# Changing a minibinder against alkyl hydroperoxide reductase C

The target is bacterial alkyl hydroperoxide reductase C.

Target sequence: MPSGTAAPPFRMLAADAAVMPPGSRFPPEDWMSLDDQRGSPVVLVFYPADFTPVCGEELAIFNEVLPELERHGAKVFGISVDSAWCHRAFAQDRHLRFPLLADFHPKGEVSRRYRSYREQDGLAERSLFVLDRDGKVFWSYVSPIDVNPGVDGVLDALERLDDEQSADSSDAPSRSGDTAHGEPRP

Starting binder sequence: SDPAIDALVRAVRGGGDPRETKRLFLDYFRRRSSVPPEVYELVREFAAREMARGGERAEKRALRVLVAALQSARDPEQSRELTRMLRAVLAALN

This is the structural model for those sequences.
């Protein structure tokens, strides 16, 4: 997706590694809306499916580097077509410290909007998105399905995003959309 | 021998510019699916030097190269060593 494009909106069930009694919070109270993340950079990690070898290794590196991603103020979300129940088990198995979003029903609907759905096998692409504080695509990358893209491109994008904010502002930003920078991303 | 590895050796052991050395490492890892053990030794040498130099810029260069190397690592002992170094860099930055 081109840089500067408004990221397609979505609302998906979120699951994390938190231990909960079965069924106690099963339905919709764990929803995540992209619009609620305005004011923070957002990192979206699309991956084919829970419990596949490359997916675990990819998410593990995001998990290890999560403190540096959060130092940039970023919110990190993994996305696949698996259900929130599967995501919870996967996040627990891998000790993930960021939530996984269930693009489960309708299957792949959000992944399609992000050009990250594989019609031939019904899995998500292995793709990465960095969204700016205004919900616009700042950087994206699509990796071959069997190649771990790593987190380097995301770190590079977040550093560039921070540099643009520092160059544009004589005041510390208080909230997204409240600061009149006036300069588009280069 | 591999010219890309020769360039890394010169950059790491010949006192190359740290920013260019980081770029050489990142380019190397992006273009390889199999990485010989000597490249991981160079990664550790570079990361240790940047940590000894200190400061946010050096620590971020070490972070970026360690992240790239860890993504390619197949040997469990190598992965554990790189992870240990990565965690030390993250602690310094935070």
């Amino acid at each position: 997706m081109p840089s500067g494009t408004a990221a397609p909106p979505f609302r998906m069930l979120a699951a994390d590694a938190a231990v909960m009694p079965p069924g106690s919070r099963f339905p919709p109270e764990d929803w995540m809306s992209l619009d609620d993340q305005r004011g923070s950079p957002v990192v979206l990690v699309f991956y084919p499916a829970d419990f596949t070898p490359v997916c675990g290794e990819e998410l593990a590196i995001f998990n290890e580097v999560l403190p540096e991603l959060e130092r940039h103020g970023a919110k990190v979300f993994g996305i696949s077509v698996d259900s929130a129940w599967c995501h919870r088990a996967f996040a627990q198995d891998r000790h993930l410290r960021f939530p996984l979003l269930a693009d489960f029903h309708p299957k792949g609907e959000v992944s399609r909007r992000y050009r990250s759905y594989r019609e031939q096998d019904g899995l998500a692409e292995r793709s990465l998105f960095v969204l700016d504080r205004d919900g616009k695509v700042f950087w994206s990358y699509v990796s071959p399905i069997d190649v771990n893209p790593g987190v380097d491109g995301v770190l590079d994008a977040l550093e560039r995003l921070d540099d643009e904010q520092s160059a544009d502002s004589s005041d510390a930003p208080s909230r997204s959309g409240d600061t009149a920078h006036g300069e588009p991303r280069p | 021998s591999d010219p890309a590895i020769d360039a890394l050796v010169r950059a790491v052991r010949g006192g190359g510019d740290p920013r260019e050395t980081k770029r050489l490492f990142l380019d190397y890892f992006r273009r390889r699916s199999s990485v010989p053990p000597e490249v991981y030794e160079l990664v550790r040498e570079f990361a240790a030097r940047e940590m000894a130099r200190g400061g946010e810029r050096a620590e971020k260069r070490a972070l970026r190269v360690l992240v790239a190397a860890l993504q390619s690592a197949r040997d469990p002992e190598q992965s554990r060593e790189l992870t240990r170094m990565l965690r030390a860099v993250l602690a310094a930055l935070n």

Every structure and outcome here is a computed prediction, not a laboratory measurement.

## Leu26→His, Arg64→Glu and Leu70→Tyr

What do these changes to the starting binder do to affinity for the target?

Result: They lower predicted affinity sharply, and the mutant has no reliable placement. Originally, binder Leu26 rests on target Asp152, binder Leu70 rests on target Ile61, and binder Arg64, in helix 4, forms salt bridges with target Asp152, Asp156 and Glu159. That acidic patch probably repels glutamate, although the other changes may contribute. The starting design remains the current lead.

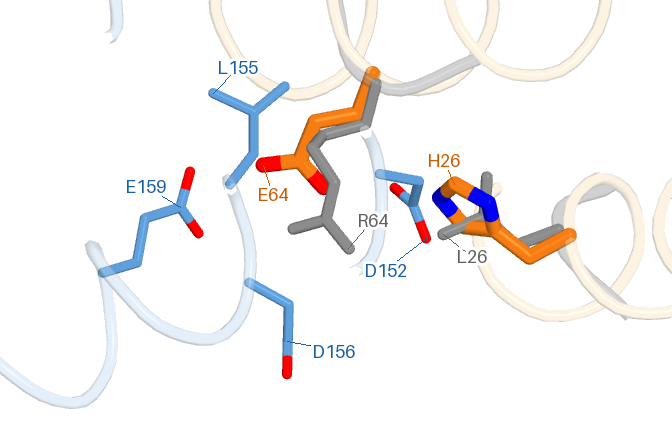
Arg64→Glu and Leu26→His overlaid on the earlier pose, with old side chains gray, new ones orange, and target Asp152, Leu155, Asp156 and Glu159 blue. In every panel, a dashed line is a polar contact in that particular model; the description keeps to bonds found in a majority of the models.

## Gln71→Ser and Arg87→Asn

Relative to the current lead, would this pair be expected to raise or lower binding?

Result: Lower it, most likely. Binder Gln71, in helix 4, lies against target Gly150 and hydrogen-bonds to the backbone of target Val151, whereas serine only grazes Gly150. In helix 5, binder Arg87 forms a salt bridge with target Glu64, which asparagine scarcely reaches. Both replacements appear too short, and neither is kept.

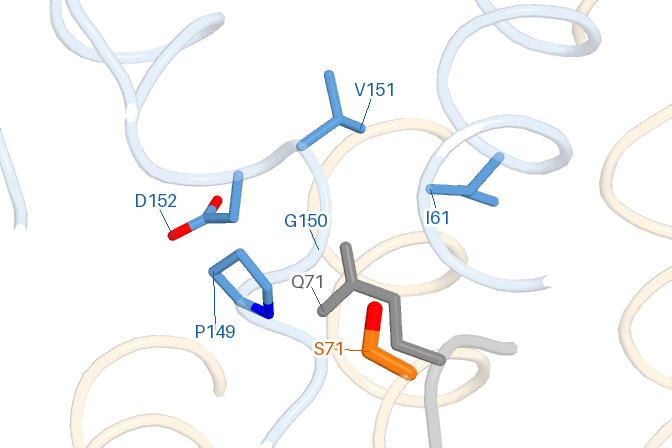
Gln71→Ser beside target Ile61, Gly150 and Val151.

## Arg30→Tyr, Lys60→Asn and Leu70→Ile

Could these changes give the binder a tighter hold on the target?

Result: No, a looser hold is predicted. In helix 2, binder Arg30 gives up its salt bridge with target Asp152 for a tyrosine that skims target Glu183. Binder Ile70 meets target Ile61 less fully than leucine does. Binder Asn60 removes a positive charge near target Arg71 and hydrogen-bonds to target Glu159, but apparently cannot offset the losses. The current lead stands.

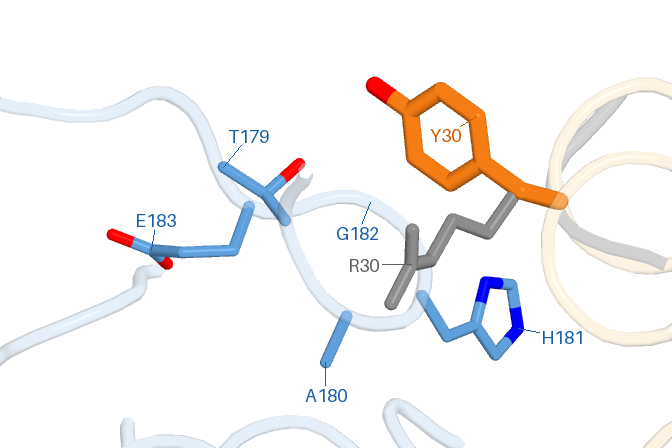
Arg30→Tyr near target Thr179 through Glu183, with the old binder overlaid on the new pose.

## Leu70→Met and Arg87→Glu

How would you characterise the effect of this pair on binding?

Result: Strongly unfavourable: predicted binding suffers. Binder Met70 retains only a trace of leucine's contact with target Ile61. Binder Glu87 puts a negative charge beside target Glu64, where arginine makes a salt bridge. Turning attraction into repulsion plausibly compounds the poorer packing, and the mutant is dropped.

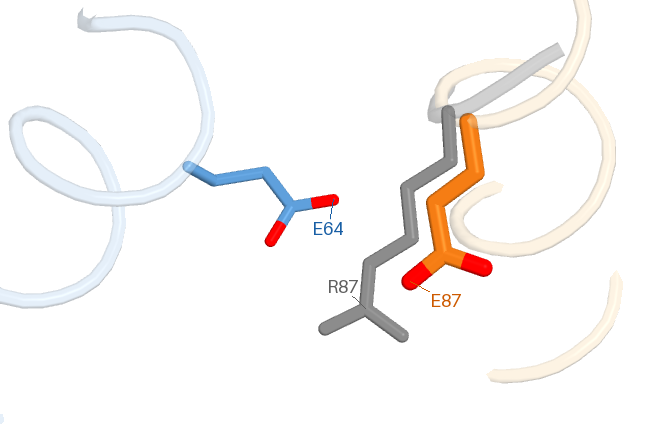
Arg87→Glu beside target Glu64.

## Leu63→Val, Val67→Lys and Gln71→Ala

What happens to affinity with these changes in binder helix 4?

Result: Predicted affinity falls steeply, and no dependable bound arrangement emerges. In the current lead, binder Leu63, Val67 and Gln71 lie against target Glu68, Val151 and Gly150, respectively. Valine shortens the reach, lysine brings charge to a nonpolar contact, and alanine cannot make glutamine's side-chain hydrogen bond. Any of these could matter, and none is kept.

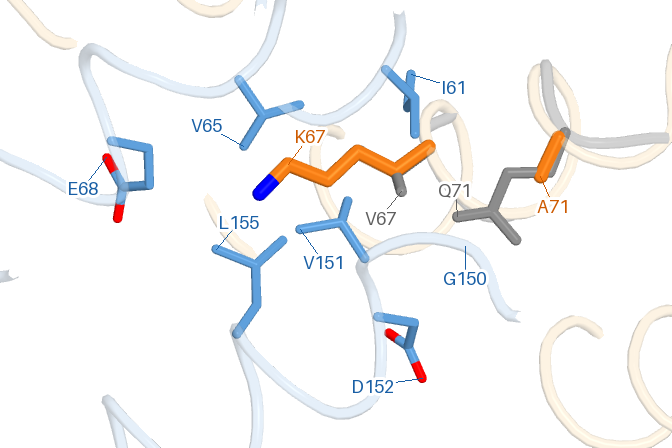
Val67→Lys and Gln71→Ala overlaid on the earlier pose, near target Ile61, Val65, Gly150 and Val151.

## Arg64→Ser and Val67→Leu

Should binding be expected to rise or fall with this pair?

Result: Fall, most likely, and by a lot. Serine lacks the length and charge with which binder Arg64 engages the target's acidic patch. Leucine may also crowd the spot where binder Val67 meets target Val151. Both are inferences, since the mutant's position on the target is uncertain. The current lead stays.

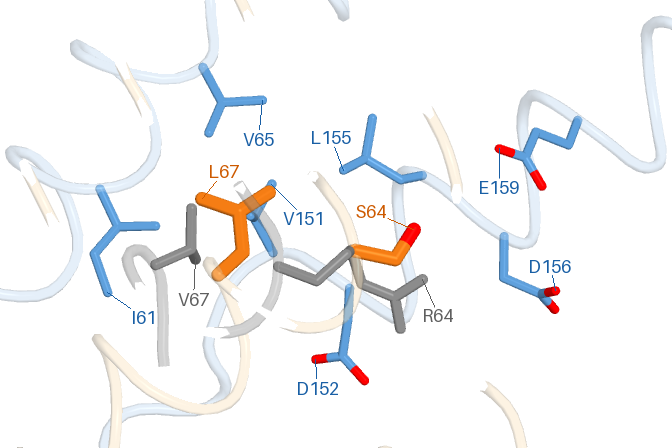
Val67→Leu and Arg64→Ser with target Val151, Asp152, Leu155, Asp156 and Glu159.

## Glu56→Tyr and Lys60→His

Could these helix 4 changes tighten the binder's hold?

Result: No, the modelled hold is looser. Binder Glu56 forms a salt bridge with target Arg71, while tyrosine leans on that arginine and hydrogen-bonds to target Glu68. Binder His60 replaces a lysine near target Arg71 and hydrogen-bonds to target Glu159. The new contacts look reasonable, so perhaps the lost charge pair outweighs them. The mutant is set aside.

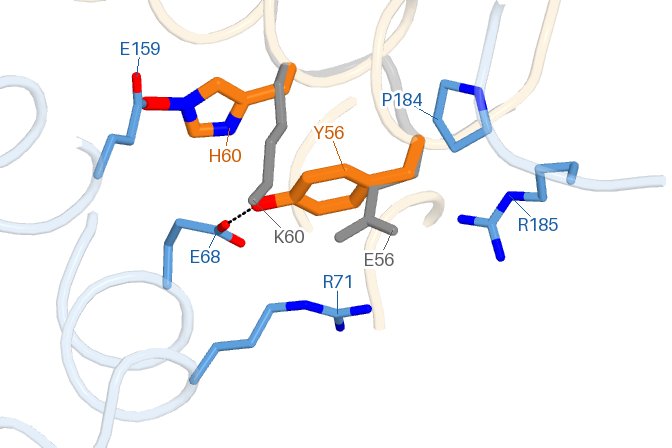
Lys60→His and Glu56→Tyr near target Glu68, Arg71 and Glu159, with the old binder overlaid on the new pose.

## Glu56→Asp and Arg87→Met

What is the effect of this pair on binding?

Result: Very unfavourable: computed binding suffers, and the mutant cannot be placed with confidence. Aspartate keeps the charge of binder Glu56 but may fall short of target Arg71. Methionine is long but neutral, so it cannot reproduce the salt bridge from binder Arg87 to target Glu64. Both charge pairs may fail together. Neither change is kept.

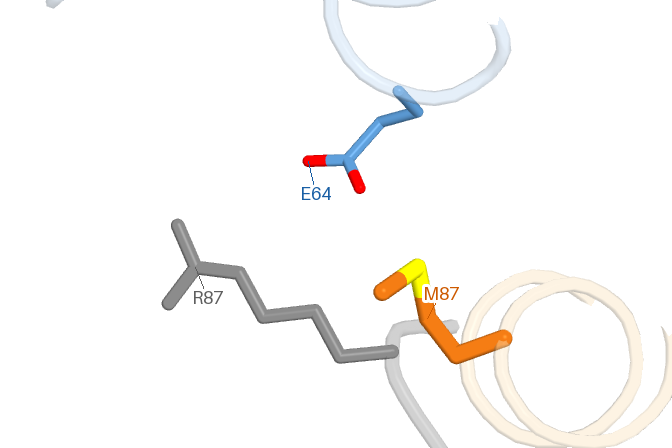
Arg87→Met beside target Glu64.

## Arg64→Leu, Val67→Tyr and Leu86→Asn

What does this combination do to affinity?

Result: It greatly lowers predicted affinity, leaving no trustworthy pose. Binder Leu64 cannot form arginine's salt bridges, and binder Tyr67 may be too bulky for valine's place against target Val151. Binder Leu86 only brushes target Ile61, Glu64 and Val65, but asparagine there could destabilise helix 5. The causes cannot be separated, and the current lead stands.

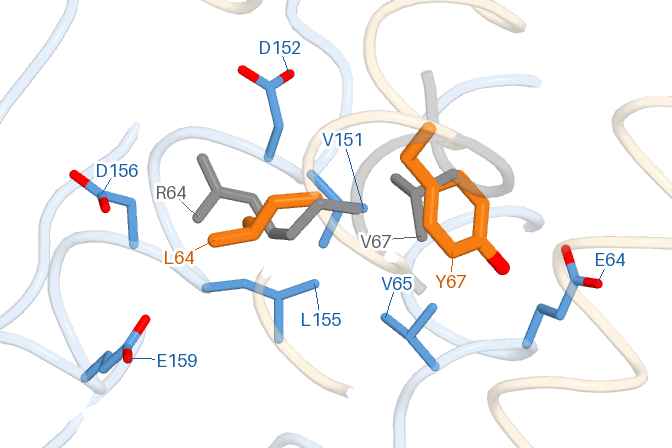
Arg64→Leu and Val67→Tyr with target Val151, Asp152, Leu155, Asp156 and Glu159.

## Arg64→Lys and Thr83→Asn

Compared with the current lead, would this mutant be expected to bind more or less strongly?

Result: Much less strongly, most likely, and its placement is unresolved. Lysine keeps the charge of binder Arg64 but lacks the broad guanidinium group that can span neighbouring carboxylates. Binder Thr83 hardly contacts target Glu64, though asparagine may suit its helix poorly. Preserving charge does not appear sufficient in this combination, which is discarded.

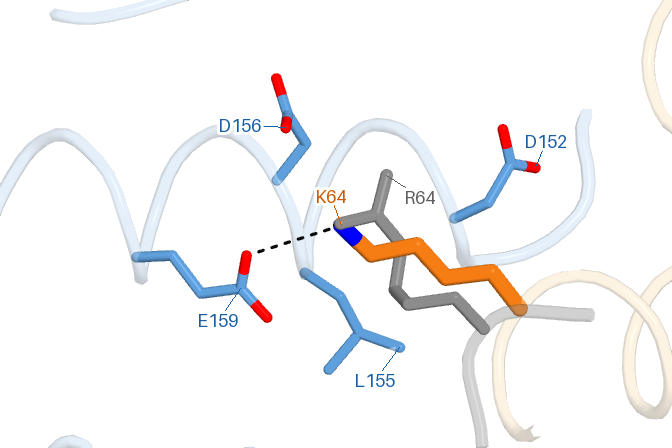
Arg64→Lys with target Asp152, Leu155, Asp156 and Glu159.

## Ala7→Arg and Leu90→Gln

Could this pair give the binder a tighter hold?

Result: Yes, a tighter hold is predicted. In helix 5, binder Leu90 rests on target Val65. Glutamine instead hydrogen-bonds to the backbone of target Glu64 and Glu68 and lies against target Pro67. Elsewhere, binder Gln71 gains contact with target Ile61, binder Val67 leaves target Val151, and binder Leu93 trades its backbone hydrogen bond to target Arg71 for packing.

Binder position 7, in helix 1, makes no lasting target contact before or after, so glutamine's amide is the likelier cause, though it is not tested alone. This mutant becomes the current lead.

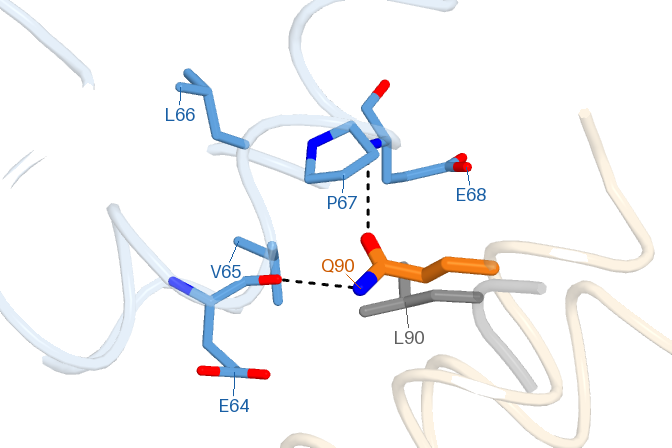
Leu90→Gln beside target Glu64, Val65, Pro67 and Glu68.

## Arg80→Ala, Thr83→Ala and Leu93→Arg

How would you characterise the effect of these helix 5 changes?

Result: Favourable: predicted binding improves. Binder Arg93 keeps leucine's packing against target Arg71, restores the backbone hydrogen bond to it, and adds a salt bridge with target Glu68. These gains seem to outweigh having positive charges close together. Before and after, binder position 80 has no persistent contact and position 83 only grazes target Glu64, but the alanines might help by stabilising the helix. All three changes join the current lead.

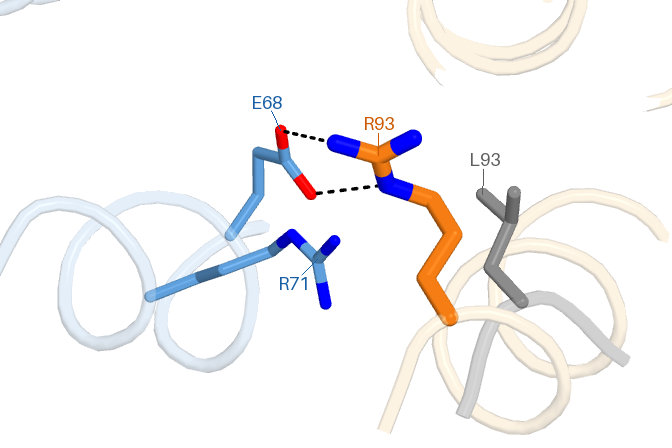
Leu93→Arg beside target Glu68 and Arg71.

## Lys60→Leu and Ala83→Lys

What do these changes do to affinity?

Result: They leave predicted affinity about the same. Binder Lys60 now lies against target Glu159, whereas leucine makes only glancing contact with target Glu68 and Glu159. Binder Lys83 settles against target Glu64, which alanine scarcely reaches. A small loss and a small gain may cancel, or neither may matter much. The current lead is retained.

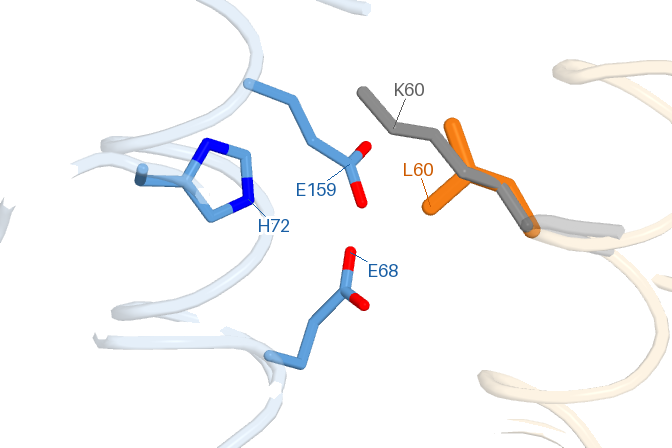
Lys60→Leu with target Glu68, His72 and Glu159.

## Arg19→His, Lys22→Tyr and Arg64→His

Would these changes be expected to raise or lower binding?

Result: Neither; predicted binding is roughly unchanged. Binder positions 19 and 22, in helix 2, make no stable target contact in either design. Binder His64 loses arginine's salt bridges but still rests on target Leu155 and hydrogen-bonds to target Glu159, and the binder shifts on the target. The contacts do not fully explain this tolerance, though the newer helix 5 interactions may reduce dependence on Arg64. The current lead stays.

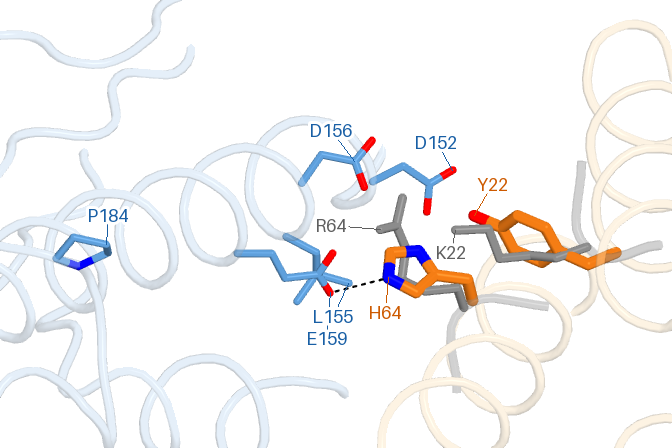
Arg64→His and Lys22→Tyr with target Asp152, Leu155, Asp156, Glu159 and Pro184.

## Arg57→Glu, Leu63→Arg and Asn94→Asp

Could this mutant hold the target more tightly?

Result: No, the modelled hold is far looser. Binder Leu63 rests on target Glu68; arginine adds a salt bridge there but presses against the positive target Arg71. Binder position 57 has no steady contact either way, and binder Asp94 loses asparagine's faint touch on target Arg71.

The pose moves. Binder Arg30 gains salt bridges with target Asp152 and Asp156, but binder Glu56 loses its bridge to target Arg71, and binder Gln90 loses its hydrogen bonds to the target backbone. The rearrangement appears to cost more than it gains, and the changes are not kept.

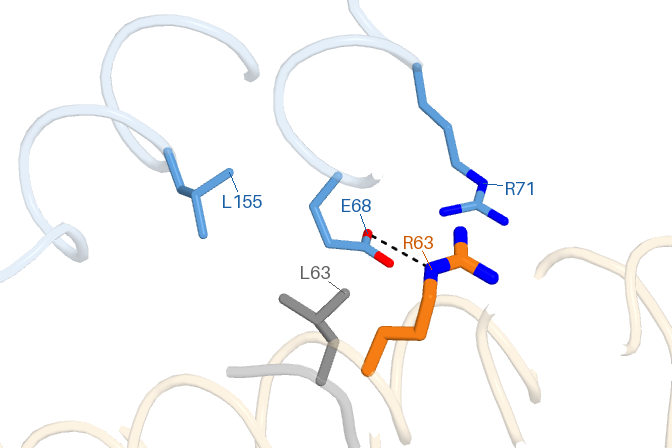
Leu63→Arg with target Glu68, Arg71 and Leu155.

## What the predictions favour

The best design carries Ala7→Arg, Arg80→Ala, Thr83→Ala, Leu90→Gln and Leu93→Arg. It is predicted to bind far better than the start, with a confidently modelled interface.

Final binder sequence: SDPAIDRLVRAVRGGGDPRETKRLFLDYFRRRSSVPPEVYELVREFAAREMARGGERAEKRALRVLVAALQSARDPEQSAELARMLRAVQAARN

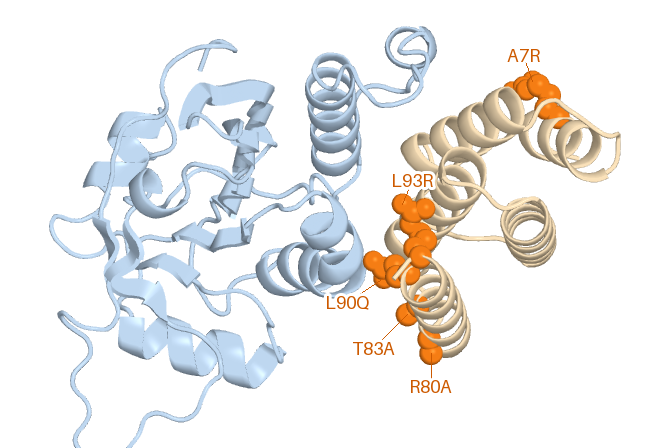
The final complex, with the target pale blue, the binder pale orange and side chains that differ from the start as orange spheres.

The predictions favour a binder whose helices 4 and 5 meet this largely acidic site with long, well-placed side chains. On helix 4, binder Arg64 engages target Asp152, Asp156 and Glu159, while binder Glu56 pairs with target Arg71. Leucines at binder positions 63 and 70 cover target Glu68 and Ile61, and binder Gln71 reaches the backbone of target Val151. On helix 5, arginines at binder positions 87 and 93 pair with target Glu64 and Glu68, and binder Gln90 bonds to the backbone of those same residues.

Because every mutant combines changes, single-position lessons are inferences. The predictions argue against placing acids opposite the target's acids, shortening binder residues 56, 71 or 87, and putting bulk or charge at binder position 67. Arginine is the safest choice at binder position 64, although a histidine mutant of the improved design holds level. Added positive charge is not favoured everywhere: a new salt bridge seems to help only when the surrounding contacts survive.